Designing a nanobody against a Shewanella toxin

The surface that the nanobody covered on its target, a toxin from Shewanella, was a mostly helical patch, with hydrophobic side chains set among polar and charged ones and a few loop residues alongside. All structures and binding effects described here were computed, and only experiments could confirm them.

Target sequence: MPHYDLNTVKALAISTLNIVMSRSSRRDRTNLGYEMIDVQACILGLSEDQFHKTYDYEPHPADSYKISYLLNGQEHPDDLYIKFYIGSNQQLILQVLSFHSDR

Starting nanobody: QVQLQESGGGLVQAGGSLRLTCALSERSLRGYFVGWFRQPPGKEREFVASLFWGADYTHYTDSVKGRFTISRDNAENTLYLQMNSLKTEDTAVYYCAAATGEGDYTAESYDYWGQGTQVTVSS

The predicted pose of the binder on its target:
Amino acid sequence: MPHYDLNTVKALAISTLNIVMSRSSRRDRTNLGYEMIDVQACILGLSEDQFHKTYDYEPHPADSYKISYLLNGQEHPDDLYIKFYIGSNQQLILQVLSFHSDR
Amino acid sequence: QVQLQESGGGLVQAGGSLRLTCALSERSLRGYFVGWFRQPPGKEREFVASLFWGADYTHYTDSVKGRFTISRDNAENTLYLQMNSLKTEDTAVYYCAAATGEGDYTAESYDYWGQGTQVTVSS
């Protein structure tokens, strides 16, 4: 069971202004060639059957998902590991957006 | 610049069905919220349903849940609204609309609009 309600997560992701990326996840986004609209699409497309694990971090637990995302113009989807929490001020804090892309 | 054209409106008896179609001219709808609004006679335009083009994300106003289904065809750049179990209060001009980056349920959040198609449900 995810710690964060997925409908609540998606409600925040309707606006990219509510999605905040860590330094490492921004680097990973750049390396993947993703724009913020791709990050938004990854979050809005989440389903509970992609849920992987909750991490009991202090002060905020984090939920992780394993997903597949096809970037526009690419031949093969990227297999991604995405990890996030909901922080103060109702922001979605994306800690990880990276996994081993399967080319 | 997205151009939108609705079709499929008409006259139908209560309890009947109609399918509305919206053709979108933009080849890449990546990052768009696309949806349907309606304007009943003498009333303001109201939200019906929306989806995010690049994800499995849909939303419906309460009064149409279970009766209407929004869907899309990526290859044809086409948005659909399947309307079942129609009621006289569904009578309205239906508009297709598109927005980037903000999927609000108000008309003010949508930048691009079709011309509208009339749906009339008779008792």

Numbering is sequential along each chain and follows no antibody scheme. At the start, binder residues F33 in CDR1 and F52, A55 and Y57 in CDR2 gathered around target L44. Binder R30 formed a salt bridge with target D38, and binder E102 in CDR3 hydrogen-bonded to target S15. Each variant carried one or two swaps in the binder and was compared with the working design, the best one found up to that point.

The binder with A to V at position 55 was a stronger predicted hit than the starting design. Alanine had rested against target A41 and L44, and valine kept both while reaching G45, although binder Y57 lost its contact with target I14. The slightly larger hydrophobic side chain probably filled spare room against the helix. This variant became the working design.

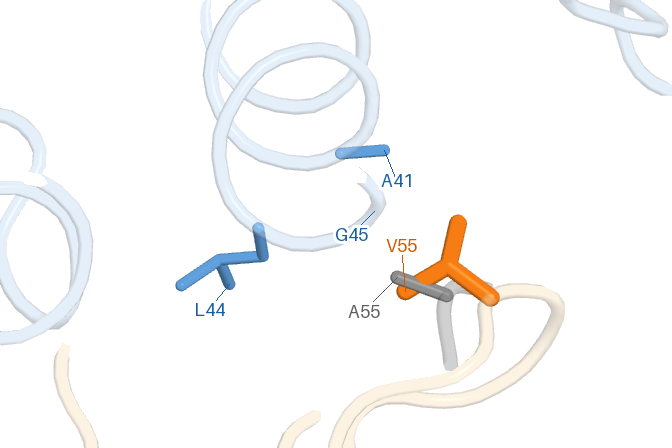
A to V at position 55, with the old side chain in gray, the new one in orange and target A41, L44 and G45 in blue. Only one of the repeated predictions is pictured each time, with dashes for its possible hydrogen bonds; the text counts only contacts that most of the models share.

For S to E at position 28, in CDR1, the predicted binding outlook was negative. Serine had hydrogen-bonded to target N72, and glutamate kept such a bond while also lying against that residue. The contacts did not explain the decline, and serine stayed.

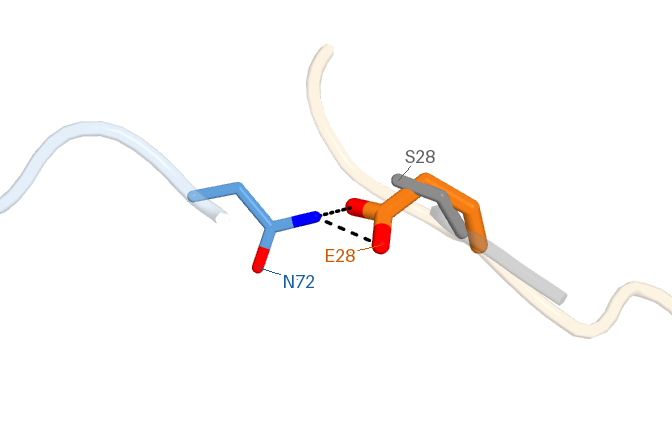
S to E at position 28, beside target N72.

In the variant with F to W at position 33, predicted recognition of the target was far poorer. Phenylalanine had nestled against target I14, Q40 and L44, whereas the tryptophan variant could not be placed reliably. The double ring may have been too large for that space, and the swap was dropped.

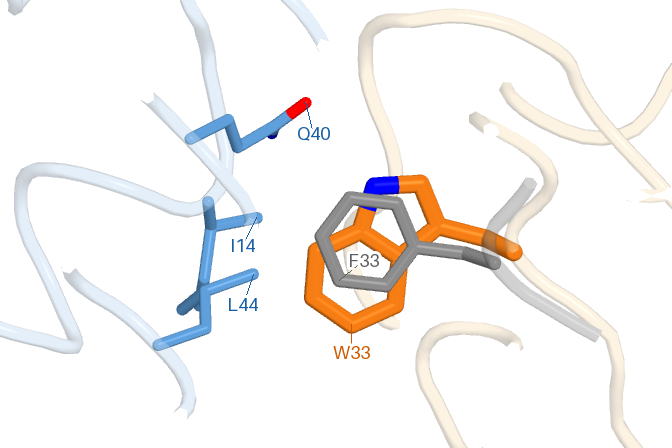
F to W at position 33, with target I14, Q40 and L44.

With Y to I at position 57, the complex was predicted to hold together much less tightly. Tyrosine had lain against target K10 and L44, and no dependable arrangement emerged with isoleucine. A short, branched side chain probably could not span the surface that the ring had covered. Tyrosine was kept.

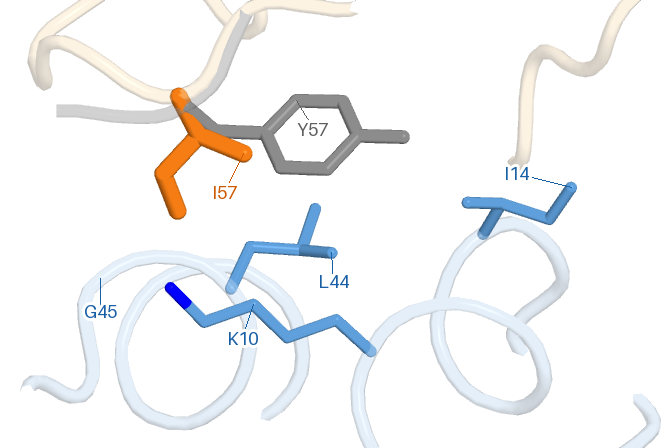
Y to I at position 57, overlaid on the earlier design's pose near target K10, I14, L44 and G45.

Modeling suggested that the binder lost affinity upon a swap of G to R at position 101, in CDR3. The glycine backbone had hydrogen-bonded to the backbone of target T16, but with arginine the binding geometry became uncertain. The loop as it then stood may have had trouble accommodating a long side chain, and the working design was unchanged.

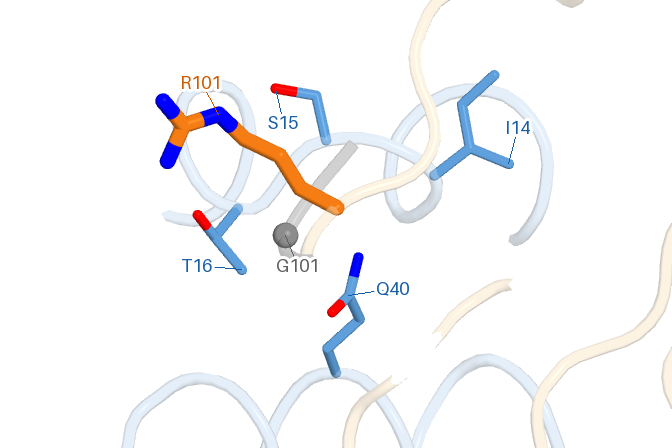
G to R at position 101, overlaid on the earlier design's pose near target I14, S15, T16 and Q40.

The computed effect of combining V to R at position 55 with G to R at position 101 was severely detrimental. Valine's fit against target A41, L44 and G45 and glycine's bond to target T16 gave way to a poorly defined complex. A long, charged residue at the hydrophobic site was a plausible cause, though that swap was never tried alone. Neither was retained.

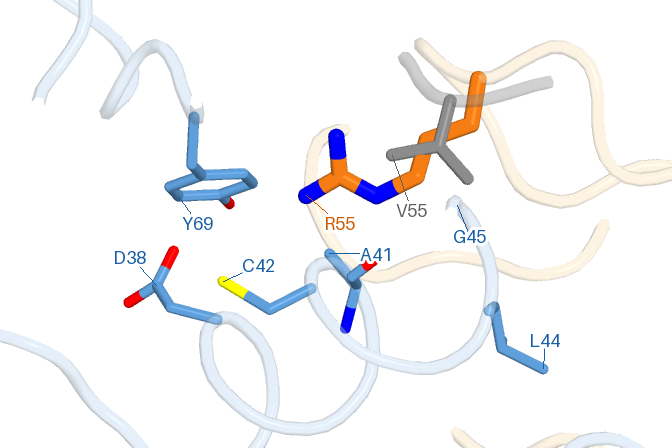
V to R at position 55, overlaid on the earlier design's pose near target D38, A41, L44 and G45.

The binder with F to L at position 52 was a far weaker predicted hit than the working design. The ring had covered target Q40, A41 and L44, and leucine yielded no trustworthy binding mode. Since leucine is also hydrophobic, the ring's size and flat shape probably mattered. Phenylalanine remained.

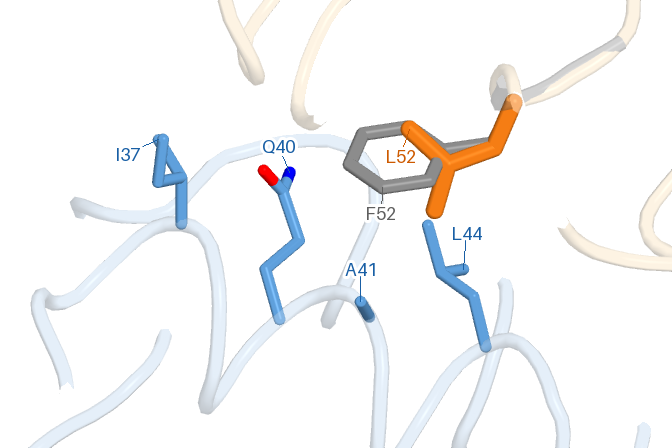
F to L at position 52, overlaid on the earlier design's pose near target I37, Q40, A41 and L44.

For F to Y at position 33, the computed outlook was strongly negative. Phenylalanine's contacts with target I14, Q40 and L44 were replaced by an uncertain placement of the binder. Tyrosine adds only a hydroxyl, which suggested that the site lacked either room or a hydrogen-bond partner for it. The variant was set aside.

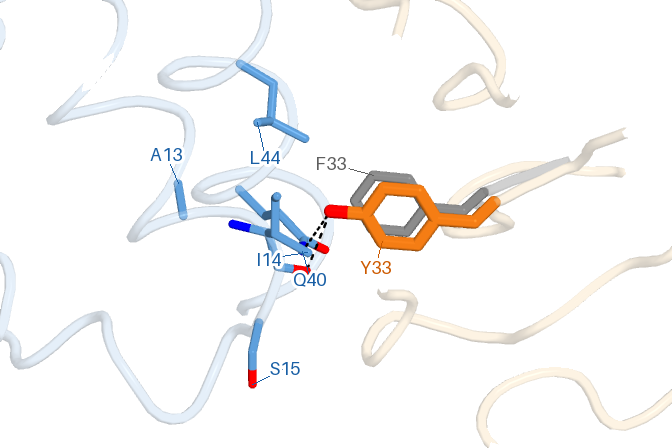
F to Y at position 33, among target A13, I14, S15, Q40 and L44.

In the variant with F to I at both positions 33 and 52, modeled recognition was much poorer. Together the rings had covered target I14, Q40, A41 and L44, and without them no clear complex was found. Isoleucines presumably offered too little flat surface, although this variant could not apportion the loss between them. Both phenylalanines stayed.

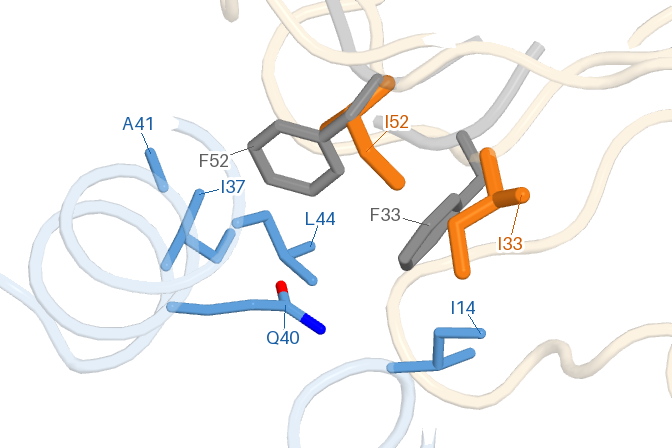
F to I at positions 33 and 52, with target I14, I37, Q40, A41 and L44.

The variant with G to K at position 101 was predicted to bind less tightly than the working design. Lysine lost glycine's backbone bond to target T16 and only grazed S15. The backbone bond between binder G103 and target I14 also disappeared, as did the contact of binder F33 with target Q40. The swap seemed to disturb the loop's seating and was not kept.

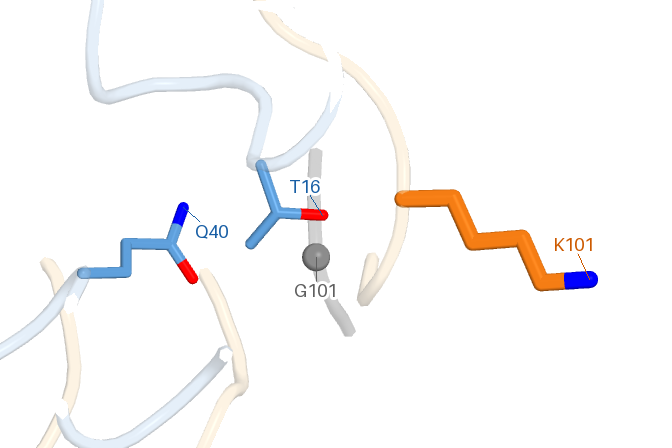
G to K at position 101, near target T16 and Q40.

Modeling indicated a large loss of affinity upon V to M at position 55. Valine had fitted against target A41, L44 and G45, while methionine left the binder without a convincing position. Given that valine had also outdone alanine, the site appeared to have room for a compact branch but not for a long chain. Valine remained.

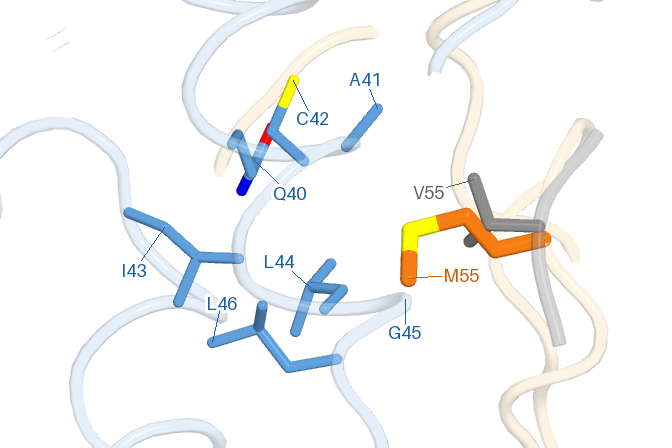
V to M at position 55, overlaid on the earlier design's pose along target Q40 through L46.

The predicted effect of G to I at position 101 was detrimental. Where glycine had bonded to the backbone of target T16, isoleucine gave no structure firm enough to interpret. Branching close to the backbone may have restricted the loop's shape, and the swap was discarded.

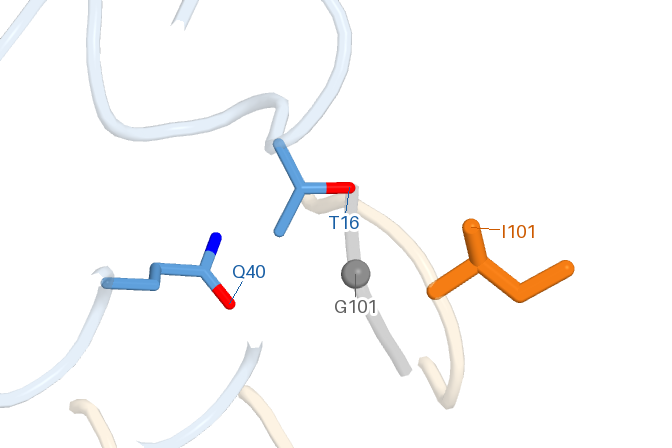
G to I at position 101, near target T16 and Q40.

The binder with G to R at position 101 and E to N at position 102 was a far stronger predicted hit than the working design. Arginine kept the backbone bond to target T16, lay against T16 and I37, and added a hydrogen bond involving backbone to target Q40. Asparagine settled against target S15, where glutamate had by then only brushed I14 and S15. Because arginine alone had done worse, the smaller, neutral neighbor may have let it find this position. Asparagine was never tried alone, so the gain belonged to the pair, and both entered the working design.

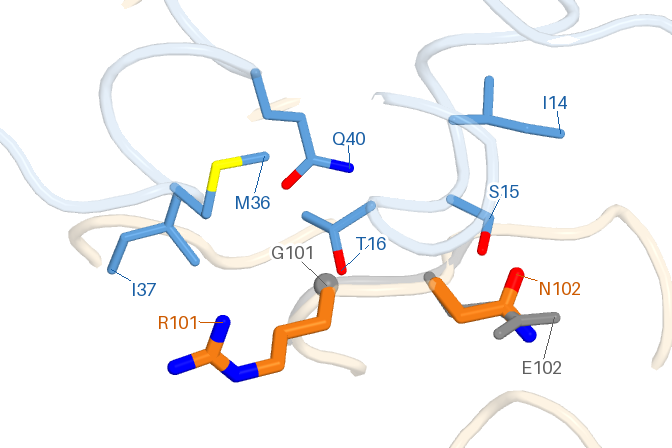
G to R at position 101 and E to N at position 102, with target I14, S15, T16, M36, I37 and Q40.

For Y to V at position 57 together with R to G at position 101, the modeled outlook was sharply negative. The swaps removed both the ring that met target K10 and L44 and the side chain that lay on target T16 and I37, and the complex became ill defined. Either loss could have contributed, and neither swap was carried forward.

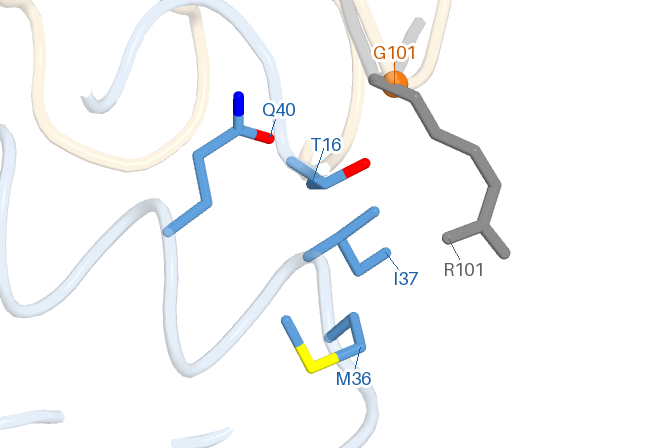
R to G at position 101, with target T16, M36, I37 and Q40.

In the variant with T to V at position 100 and G to F at position 103, predicted recognition was far poorer. Threonine had skimmed target I37, and valine made no lasting contact. Phenylalanine leaned on target I14 but gave up glycine's backbone bond to it. Although binder N102 gained a hydrogen bond to target S15, binder R101 lost its bonds to target T16 and Q40 and its contact with I37. The pair probably shifted CDR3 out of alignment and was rejected.

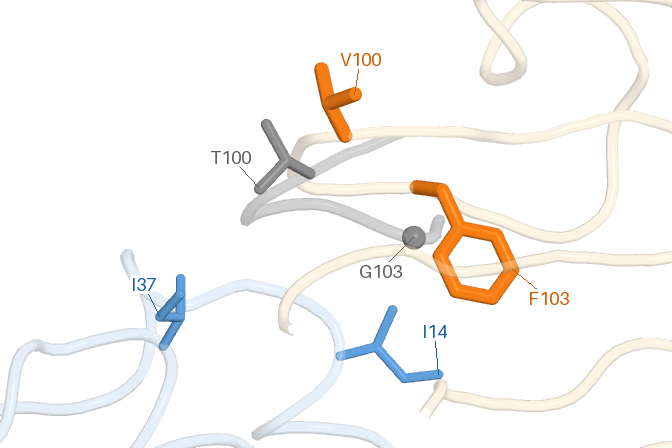
T to V at position 100 and G to F at position 103, with target I14 and I37.

With Y to I at position 57 and D to R at position 104, the computed complex was much less tight. Tyrosine had contacted target K10 and L44, aspartate had only just reached target I14, and the variant could not be positioned with any certainty. Isoleucine had already been costly alone in an earlier design, so it may have sufficed here, leaving arginine's role unknown. Both were dropped.

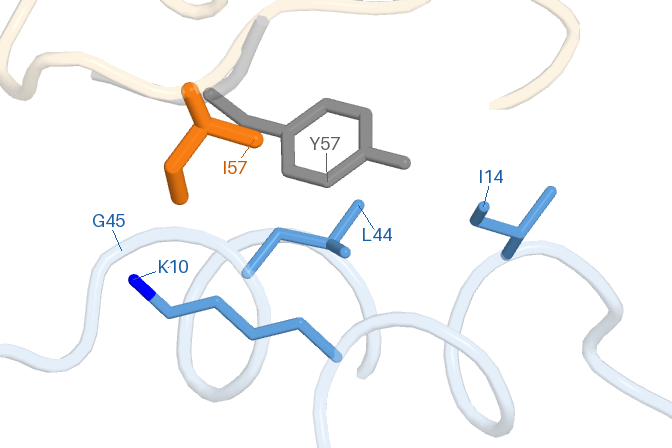
Y to I at position 57, near target K10, I14, L44 and G45.

Modeling suggested that the binder gained affinity upon Y to W at position 57. Tryptophan preserved tyrosine's contacts with target K10 and L44 and also reached I14. Its broader ring probably covered more of this nonpolar surface, consistent with the poor showing of variants carrying smaller side chains here. The swap joined the working design.

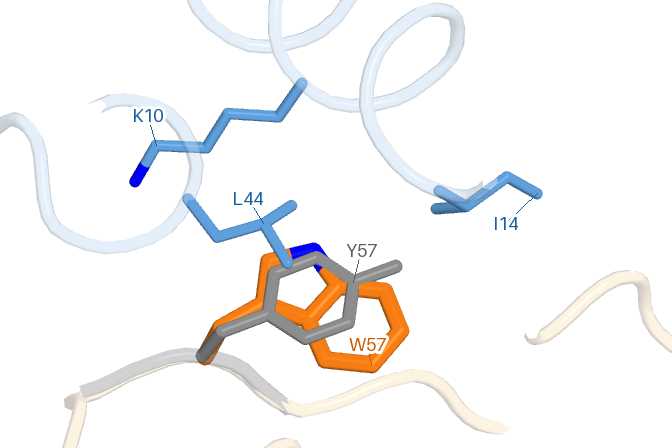
Y to W at position 57, with target K10, I14 and L44.

The predicted effect of F to I at position 52 was strongly detrimental. Phenylalanine had sat across target Q40, A41 and L44, and isoleucine, like leucine before it, produced no reliable complex. This again pointed to a need for the ring, and phenylalanine was kept.

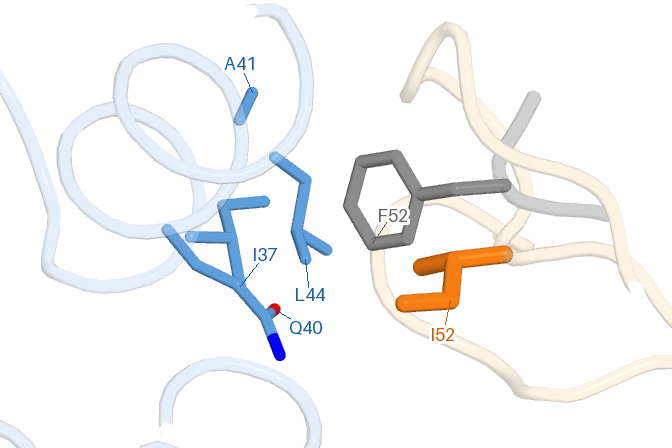
F to I at position 52, with target I37, Q40, A41 and L44.

The best design overall carried A to V at position 55, Y to W at position 57, G to R at position 101 and E to N at position 102. It was predicted to bind far better than the starting nanobody, and its interface was modeled with confidence.

Final nanobody: QVQLQESGGGLVQAGGSLRLTCALSERSLRGYFVGWFRQPPGKEREFVASLFWGVDWTHYTDSVKGRFTISRDNAENTLYLQMNSLKTEDTAVYYCAAATRNGDYTAESYDYWGQGTQVTVSS

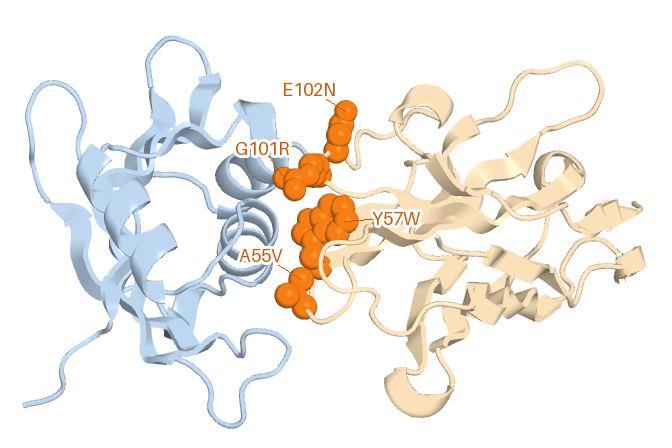
The whole final complex, with the target in pale blue, the binder in pale orange and the side chains that differ from the start as orange spheres.

The predictions favored a closely fitted hydrophobic cluster around target L44, made of phenylalanines at binder positions 33 and 52, a compact valine at 55 and a broad tryptophan at 57. Beside it, binder R30, which was never varied, formed salt bridges with target E35 and D38. In CDR3, they favored arginine at 101 paired with asparagine at 102, in a loop where binder R101 and G103 bonded to the backbone of target T16 and I14, respectively.

The changes to avoid, by these predictions, were a larger or hydroxyl-bearing ring at binder position 33, aliphatic replacements at 52 or 57, long side chains at 55 and glutamate at 28. They also disfavored bulky residues at 101 while glutamate remained at 102, and CDR3 changes that traded backbone hydrogen bonds for side-chain contact.